# Side-chain changes in a minibinder against a bacterial DUF4065 protein

The target was a bacterial DUF4065 domain-containing protein.

Target sequence: MSTAVPPSTIKISGPLTRGDLLLLLYWFSDTNRVPEVVGIQGLSRLTRLSLILGDELGLRRTIDPFFEYHRTPAGGIASADVWSELLALRAYQVLKPLPSDEPMPPEEIEERRYLLEHHIPAHERSHYPLPTYFERDVLTNKGTFFAAKREDQTIQRWIAVFKTTPELNQLPLSDLTARALPLLGAHAAR

Starting binder sequence: MSAEEELARLKDKLMRRFDAAYDEFEASGETDEAEAEFDRRLDEIVREYKRDVAEVRRRAAEQ

The two are predicted to dock like this:
Amino acid sequence: MSTAVPPSTIKISGPLTRGDLLLLLYWFSDTNRVPEVVGIQGLSRLTRLSLILGDELGLRRTIDPFFEYHRTPAGGIASADVWSELLALRAYQVLKPLPSDEPMPPEEIEERRYLLEHHIPAHERSHYPLPTYFERDVLTNKGTFFAAKREDQTIQRWIAVFKTTPELNQLPLSDLTARALPLLGAHAAR
Amino acid sequence: MSAEEELARLKDKLMRRFDAAYDEFEASGETDEAEAEFDRRLDEIVREYKRDVAEVRRRAAEQ
């Protein structure tokens, strides 16, 4: 399940990849002035942040492949691609989950189960564990090096957009959902 | 110096130290031993950066 992903998904030059987007989200979540929690807690939050900022930056049309997103029957937003990339970044040791004894919220469980049932082939499901606890991922020191180098290669207009990450990351999940859902509708022609 | 200027200075220092550590890693032939030393240097650099950032933020919050 956990195998090392080559650093080809994290580059210090060239166009942003979808892995770079996640790395920069984590980087900007740690560096702001807001005295708040470091890292990003949960796949559902990461998924919504990646959609909101990916859309704002125009990356949904310029990165190939970008993440695919699905509206769930319960009204959530889920992406097997974001989950796969999160697991890859953990495997490459650029992210690590912090210890937690907080139970995973029902919304997070339901979105992961939706993906396992509808968007992850049965033969791959063992690669996508359902953890008991609500994990928060943070950059490792290696991850910090790569993120900082990638930011240095990123244009200033995009930096300004990434700097909104801490404020977005502090919103309740329901507010993130409300911001993200219209972006699916626009793509799907309503 | 404002907090924003102090944070920018710390960021520049971080980048210079990262570049130096990476250059040393490449110059050492990228062996397993060089990689371990690179990782140790990154740990030191990031720890000190985070400590300094936290201090800047603490002082700004007291103003």

All structures and shifts in affinity described here came from computation, not from experiment.

## 1. E4K and M15L

The mutant carrying E4K and M15L had lower predicted affinity than the starting design, which remained the baseline. In the binder's first helix, Met15 had rested against target Ala148, Lys149 and Asp152. The shorter, branched leucine lost Lys149, and the binder shifted. Neither glutamate nor lysine at position 4 made lasting contact, but the two changes could not be judged separately.

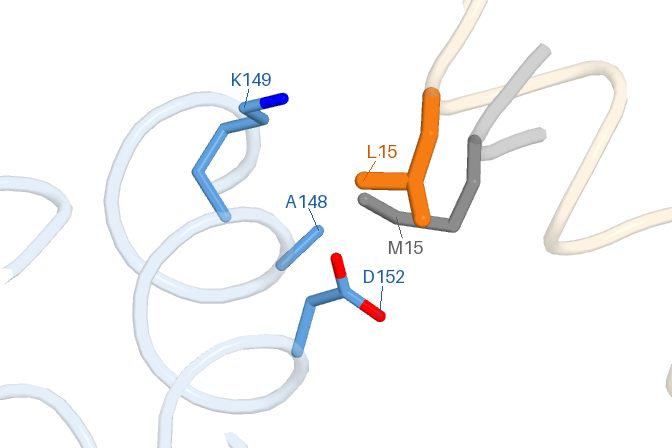
M15L near target Ala148, Lys149 and Asp152, with the old side chain in gray, the new one in orange and target residues in blue. In every panel, a dashed line is a polar contact in that particular model; the text follows the consensus of the predictions, so the two can differ.

## 2. M15L and F38L

Pairing M15L with F38L also lowered predicted affinity. Leu15 kept methionine's contacts this time, but in the second helix Leu38 lost the packing of Phe38 against target Phe145 and only grazed Thr3. As the binder moved, its Leu42 left Phe145, its Phe18 left Ala148, and its Asp12 approached the like-charged Asp152. Losing an aromatic partner for Phe145 may have loosened the whole hydrophobic cluster.

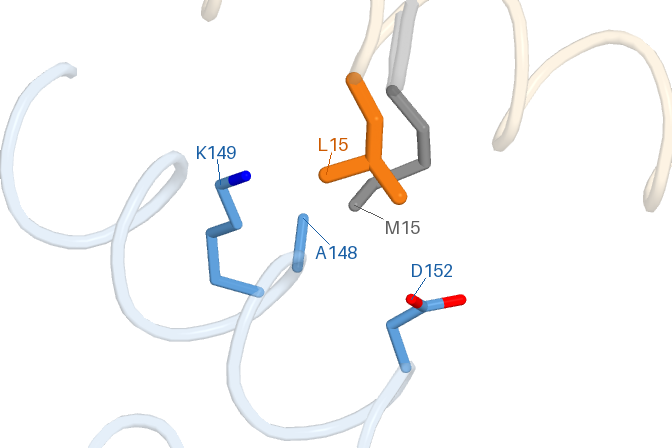
M15L beside target Ala148, Lys149 and Asp152.

## 3. F25L and D43E

With F25L and D43E, predicted affinity was higher, and this mutant became the baseline. Leu25 brushed target Ala4, whereas Phe25 had made no stable contact. The longer Glu43 gave up aspartate's hydrogen bond to target Asn141. The binder settled differently, bringing its Tyr22 and Phe38 against Ala4 and its Lys11 more snugly against Glu151. This added packing plausibly outweighed the lost bond.

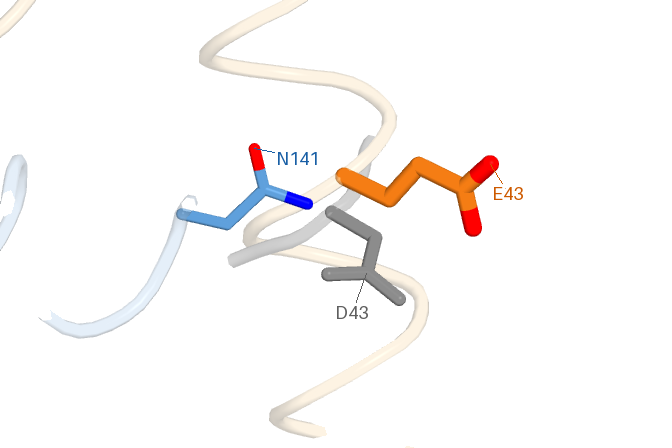
D43E next to target Asn141.

## 4. L14M and E43D

L14M and the reversion E43D gave much lower predicted affinity. Leu14, in the first helix, had packed against target Trp27, which the more flexible methionine scarcely reached. Asp43 restored the hydrogen bond to Asn141, but binder Tyr22 lost Ala4, Leu42 lost its packing on Asn141, and Lys11 came near the target's positively charged Arg33. Recovering the bond was evidently not enough to offset the other effects.

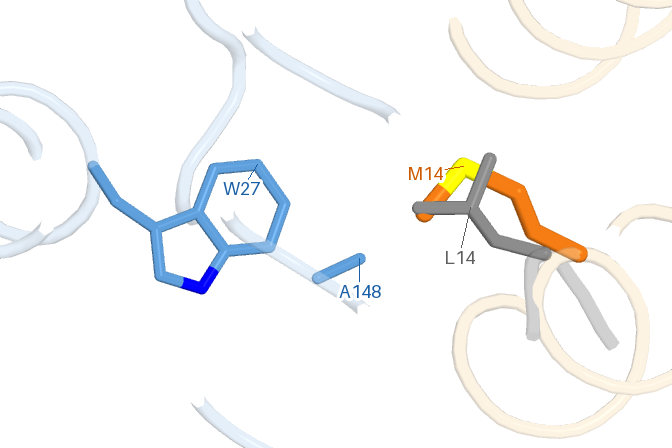
L14M with target Trp27 and Ala148.

## 5. Y22N and F38Y

Predicted affinity fell sharply with Y22N and F38Y. Both original rings, one from each binder helix, had lain against target Phe145 and Ala4. The small, polar Asn22 hardly met Phe145, and Tyr38 retained just a light touch on Thr3. In the shifted complex, binder Phe18 and Leu42 lost packing too. A new salt bridge from binder Lys11 to Asp152 apparently could not replace the nonpolar cover over Phe145.

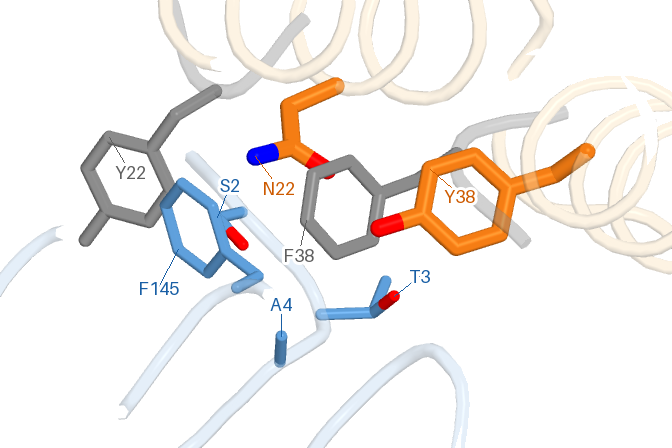
F38Y and Y22N around target Ser2, Thr3, Ala4 and Phe145.

## 6. M15K and F38Y

The M15K and F38Y mutant was far below the baseline in predicted affinity. It could not be placed reliably on the target, so its contacts were unknown. Lysine put a charge where Met15 had met target Ala148, Lys149 and Asp152, while tyrosine added a hydroxyl to the ring beside Phe145. F38Y had now appeared in successive large losses, suggesting that the hydroxyl was hard to accommodate.

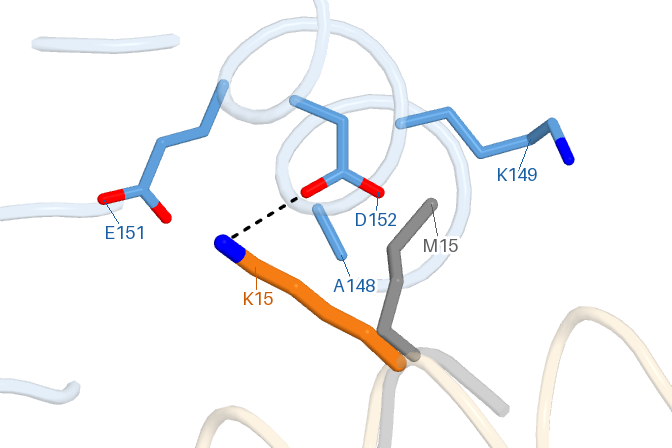
M15K among target Ala148, Lys149, Glu151 and Asp152.

## 7. F18L and D19K

Combining F18L with D19K made predicted affinity much lower, with no dependable bound arrangement. Binder Phe18 had covered target Thr144, Phe145 and Ala148, a broad patch for leucine to fill. Binder Asp19 had formed a salt bridge with Lys149, and a lysine there would be expected to repel that partner. Either change could have caused the loss.

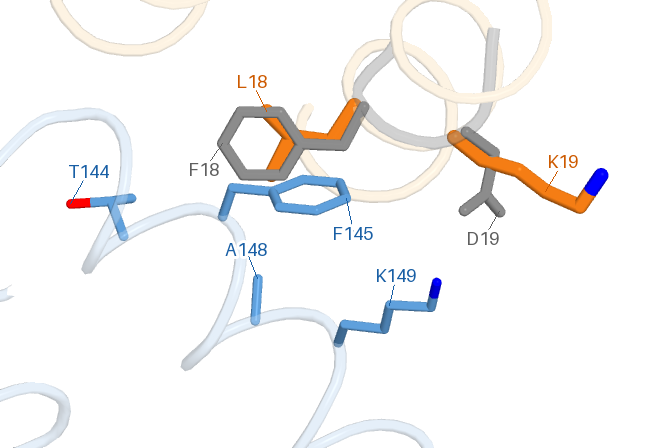
F18L and D19K facing target Thr144, Phe145, Ala148 and Lys149.

## 8. M15K and E26I

M15K together with E26I raised predicted affinity, and both changes entered the baseline. Lys15 made only light contact with target Ala148 and Glu151, in place of methionine's firmer packing, and position 26 stayed clear of the target. A long, positive side chain may have suited the acidic Glu151 and Asp152, although the contacts alone did not explain the gain. The result also pointed toward F38Y as the main problem in mutant 6.

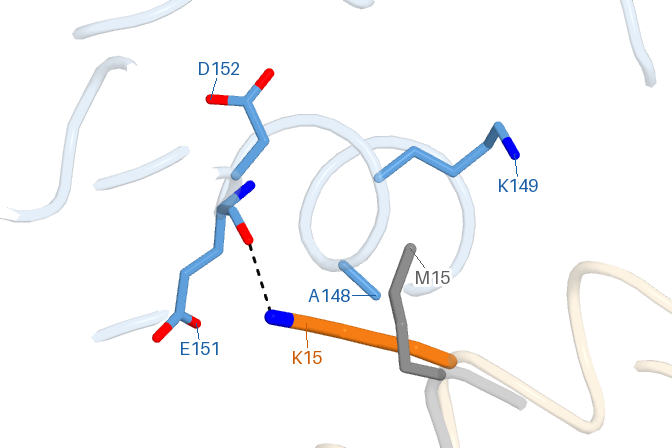
M15K alongside target Ala148, Lys149, Glu151 and Asp152.

## 9. F18Y and R57T

A steep drop in predicted affinity followed F18Y and R57T, and the binder's position became uncertain. Tyrosine added a hydroxyl to the ring that had lain on target Thr144, Phe145 and Ala148. Late in the second helix, Arg57 had formed a salt bridge with target Asp30, hydrogen-bonded to the Thr31 backbone and packed against Asn32 and Val34. The short, neutral threonine was unlikely to reproduce these interactions.

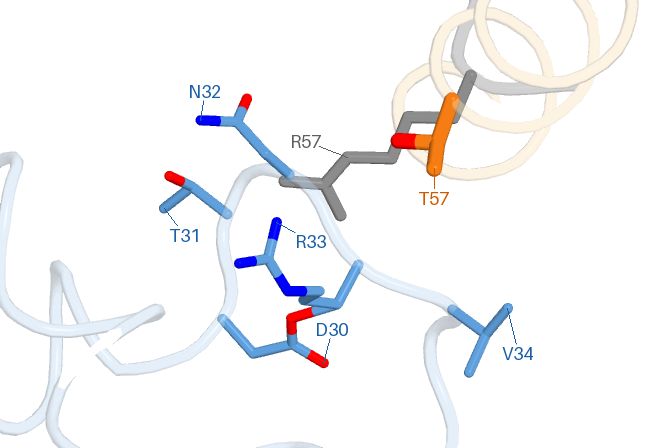
R57T near target Asp30, Thr31, Asn32, Arg33 and Val34.

## 10. D39E and R57Y

D39E and R57Y left predicted affinity about the same, and the baseline was kept. Position 39 traded a hydrogen bond and packing with target Thr3 for a salt bridge with Lys142. Tyr57 lost arginine's polar interactions but lay against Asn32 and Arg33, while the shifted binder brought Lys15 onto Asp152. Gains and losses may have balanced. Arg57 thus seemed replaceable, which cast more suspicion on F18Y in mutant 9.

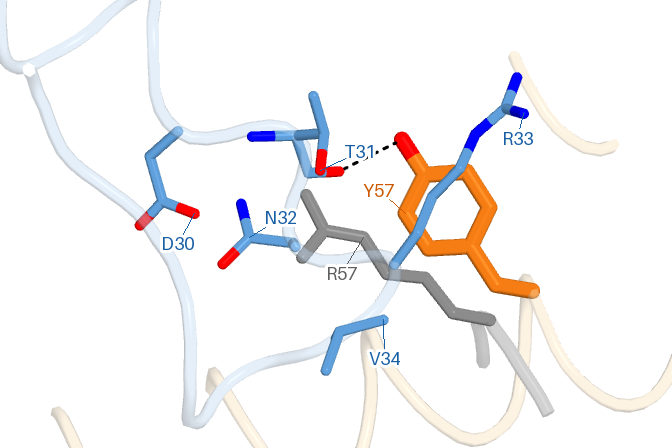
R57Y with the target stretch from Asp30 to Val34.

## 11. D12Q, A20V and Y49W

Predicted affinity was higher with D12Q, A20V and Y49W, and all three were carried forward. In the second helix, Trp49 packed against target Trp27 as tyrosine had, perhaps benefiting from its larger ring system. Positions 12 and 20 made no persistent contact before or after, though Gln12 removed a negative charge that had approached target Asp152 in mutant 2. No single change could be credited.

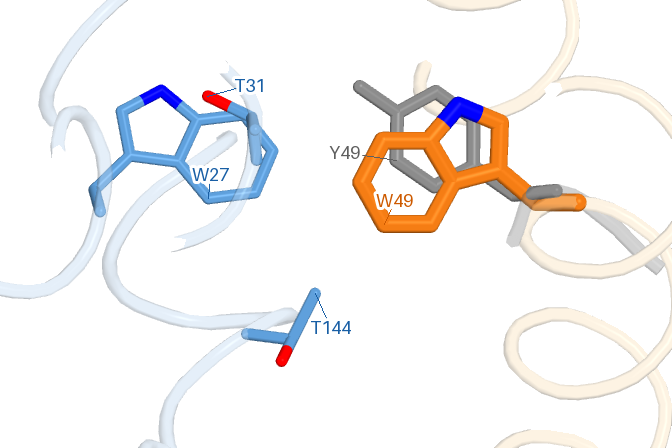
Y49W with target Trp27, Thr31 and Thr144.

## 12. L7R and F18H

For L7R with F18H, predicted affinity was far lower, and no trustworthy complex emerged. Binder Leu7 had skimmed target Arg33, so arginine risked placing like charges together. Histidine kept a ring at position 18, but a smaller, more polar one, probably a poor match for target Phe145 and Ala148.

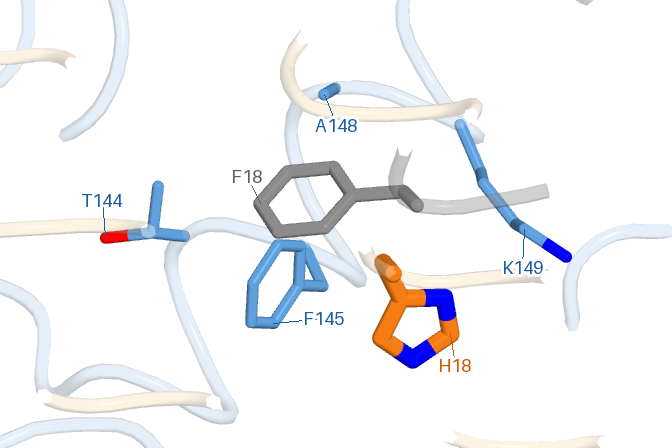
F18H opposite target Thr144, Phe145, Ala148 and Lys149.

## 13. I26E and A36V

The reversion I26E, made with A36V, left predicted affinity essentially unchanged, so the baseline stood. Neither position engaged the target consistently in either form, although binder Lys11 gained packing against Glu151. Unless Val36 compensated, Ile26 contributed little, making M15K the likelier source of the gain in mutant 8.

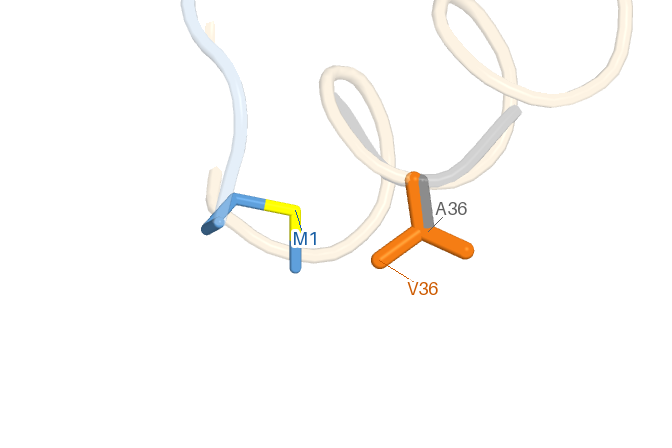
A36V shown with target Met1.

## 14. L7W and E30A

This mutant, with L7W and E30A, had lower predicted affinity. Trp7 packed against target Thr31, where leucine had merely brushed Arg33. Position 30, in the loop between the binder's helices, made no regular contact as glutamate or alanine. The contacts did not account for the decline, and added packing alone was no guarantee of improvement.

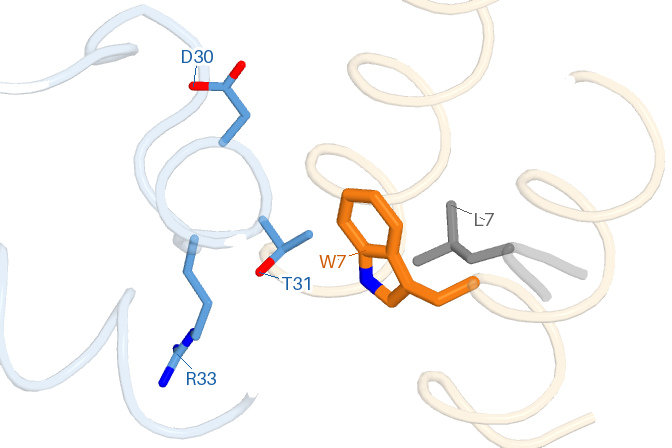
L7W near target Asp30, Thr31 and Arg33.

## 15. F18W and E35L

F18W and E35L reduced predicted affinity greatly and left the binding arrangement unresolved. Tryptophan may have been too bulky for the space Phe18 occupied against target Thr144, Phe145 and Ala148. In the second helix, leucine replaced a glutamate that had rested on target Ser2, so the loss could not be assigned to position 18 alone.

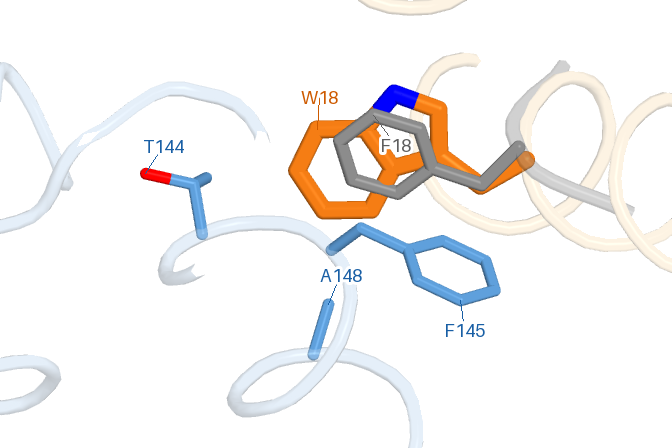
F18W beside target Thr144, Phe145 and Ala148.

## 16. F18D and E43Y

Much lower predicted affinity also came with F18D and E43Y, again without a reliable placement. Aspartate at position 18 offered a small, charged group to the largely nonpolar patch around target Phe145, where shedding its water would be costly. Tyr43 added bulk where glutamate had only lightly met Asn141, with unknown effect.

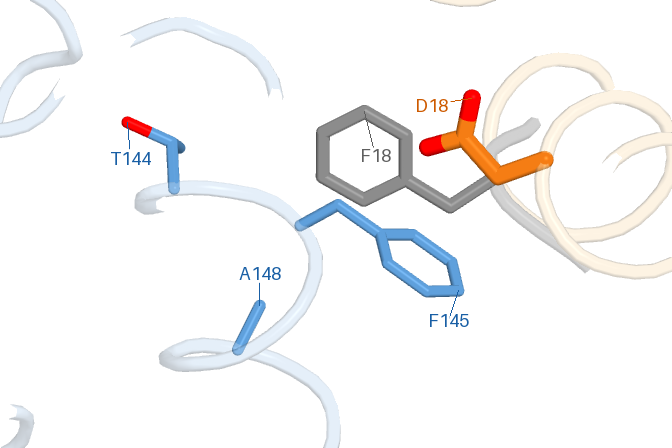
F18D with target Thr144, Phe145 and Ala148.

## 17. F18A and R57Q

With F18A and R57Q, predicted affinity was far lower, and the baseline stayed. Ala18 still reached target Phe145 but lost Thr144 and Ala148. Gln57 hydrogen-bonded to the Asn32 backbone, whereas arginine in this baseline had only grazed Thr31 and Arg33. The binder shifted, bringing Leu42 to Lys142, Trp49 to Thr144 and Glu43 into a hydrogen bond with Asn141. These additions apparently could not make up for the missing ring.

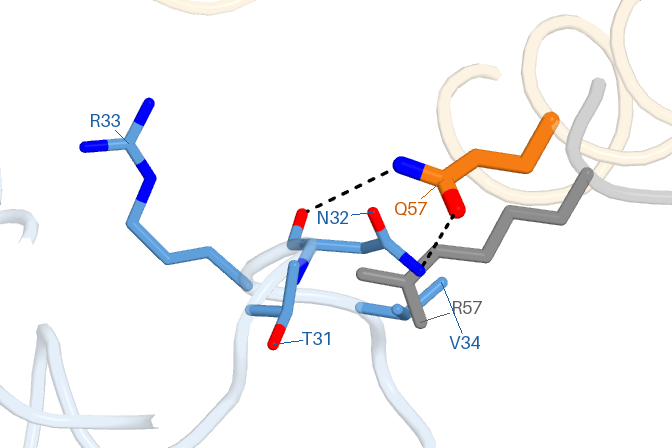
R57Q near target Thr31, Asn32, Arg33 and Val34.

## The final design and what the target favored

Mutant 11 was the best overall, with a confidently modelled interface and much higher predicted affinity than the start. It carried D12Q, M15K, A20V, F25L, E26I, D43E and Y49W.

Final binder sequence: MSAEEELARLKQKLKRRFDVAYDELIASGETDEAEAEFDRRLEEIVREWKRDVAEVRRRAAEQ

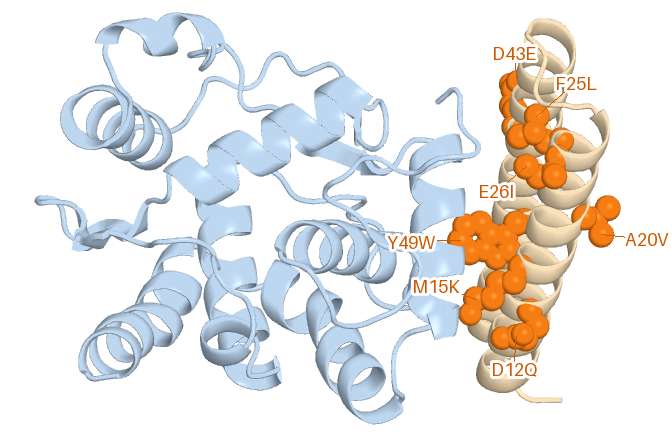
The whole final complex, with the target in pale blue, the binder in pale orange and side chains that differ from the start as orange spheres.

Above all, the predictions favored a hydrophobic cluster around target Phe145, built from binder Phe18, Tyr22, Phe38 and Leu42, with Val46 alongside on Asn141 and Thr144. Phenylalanine appeared to have the right size and polarity at position 18: every mutant replacing it fared far worse, although each carried a second change. Target Trp27 formed another patch, suited to binder Leu14 and a large aromatic residue such as Trp49.

Around this core, the predictions favored complementary charges. In the final model, binder Lys11 formed a salt bridge with target Glu151, Lys15 with Glu151 and Asp152, and Asp19 with Lys149. Positions 26, 36, 39 and 57 seemed more tolerant, and a hydrogen bond from position 43 to Asn141 was dispensable.

The predictions argued against replacing Phe18 or Phe38, even with tyrosine, and against a small polar residue at position 22. More tentatively, they disfavored leucine at 15, methionine at 14, and positive charges facing target Lys149 or Arg33. New polar contacts did not rescue predicted affinity when packing around Phe145 was lost.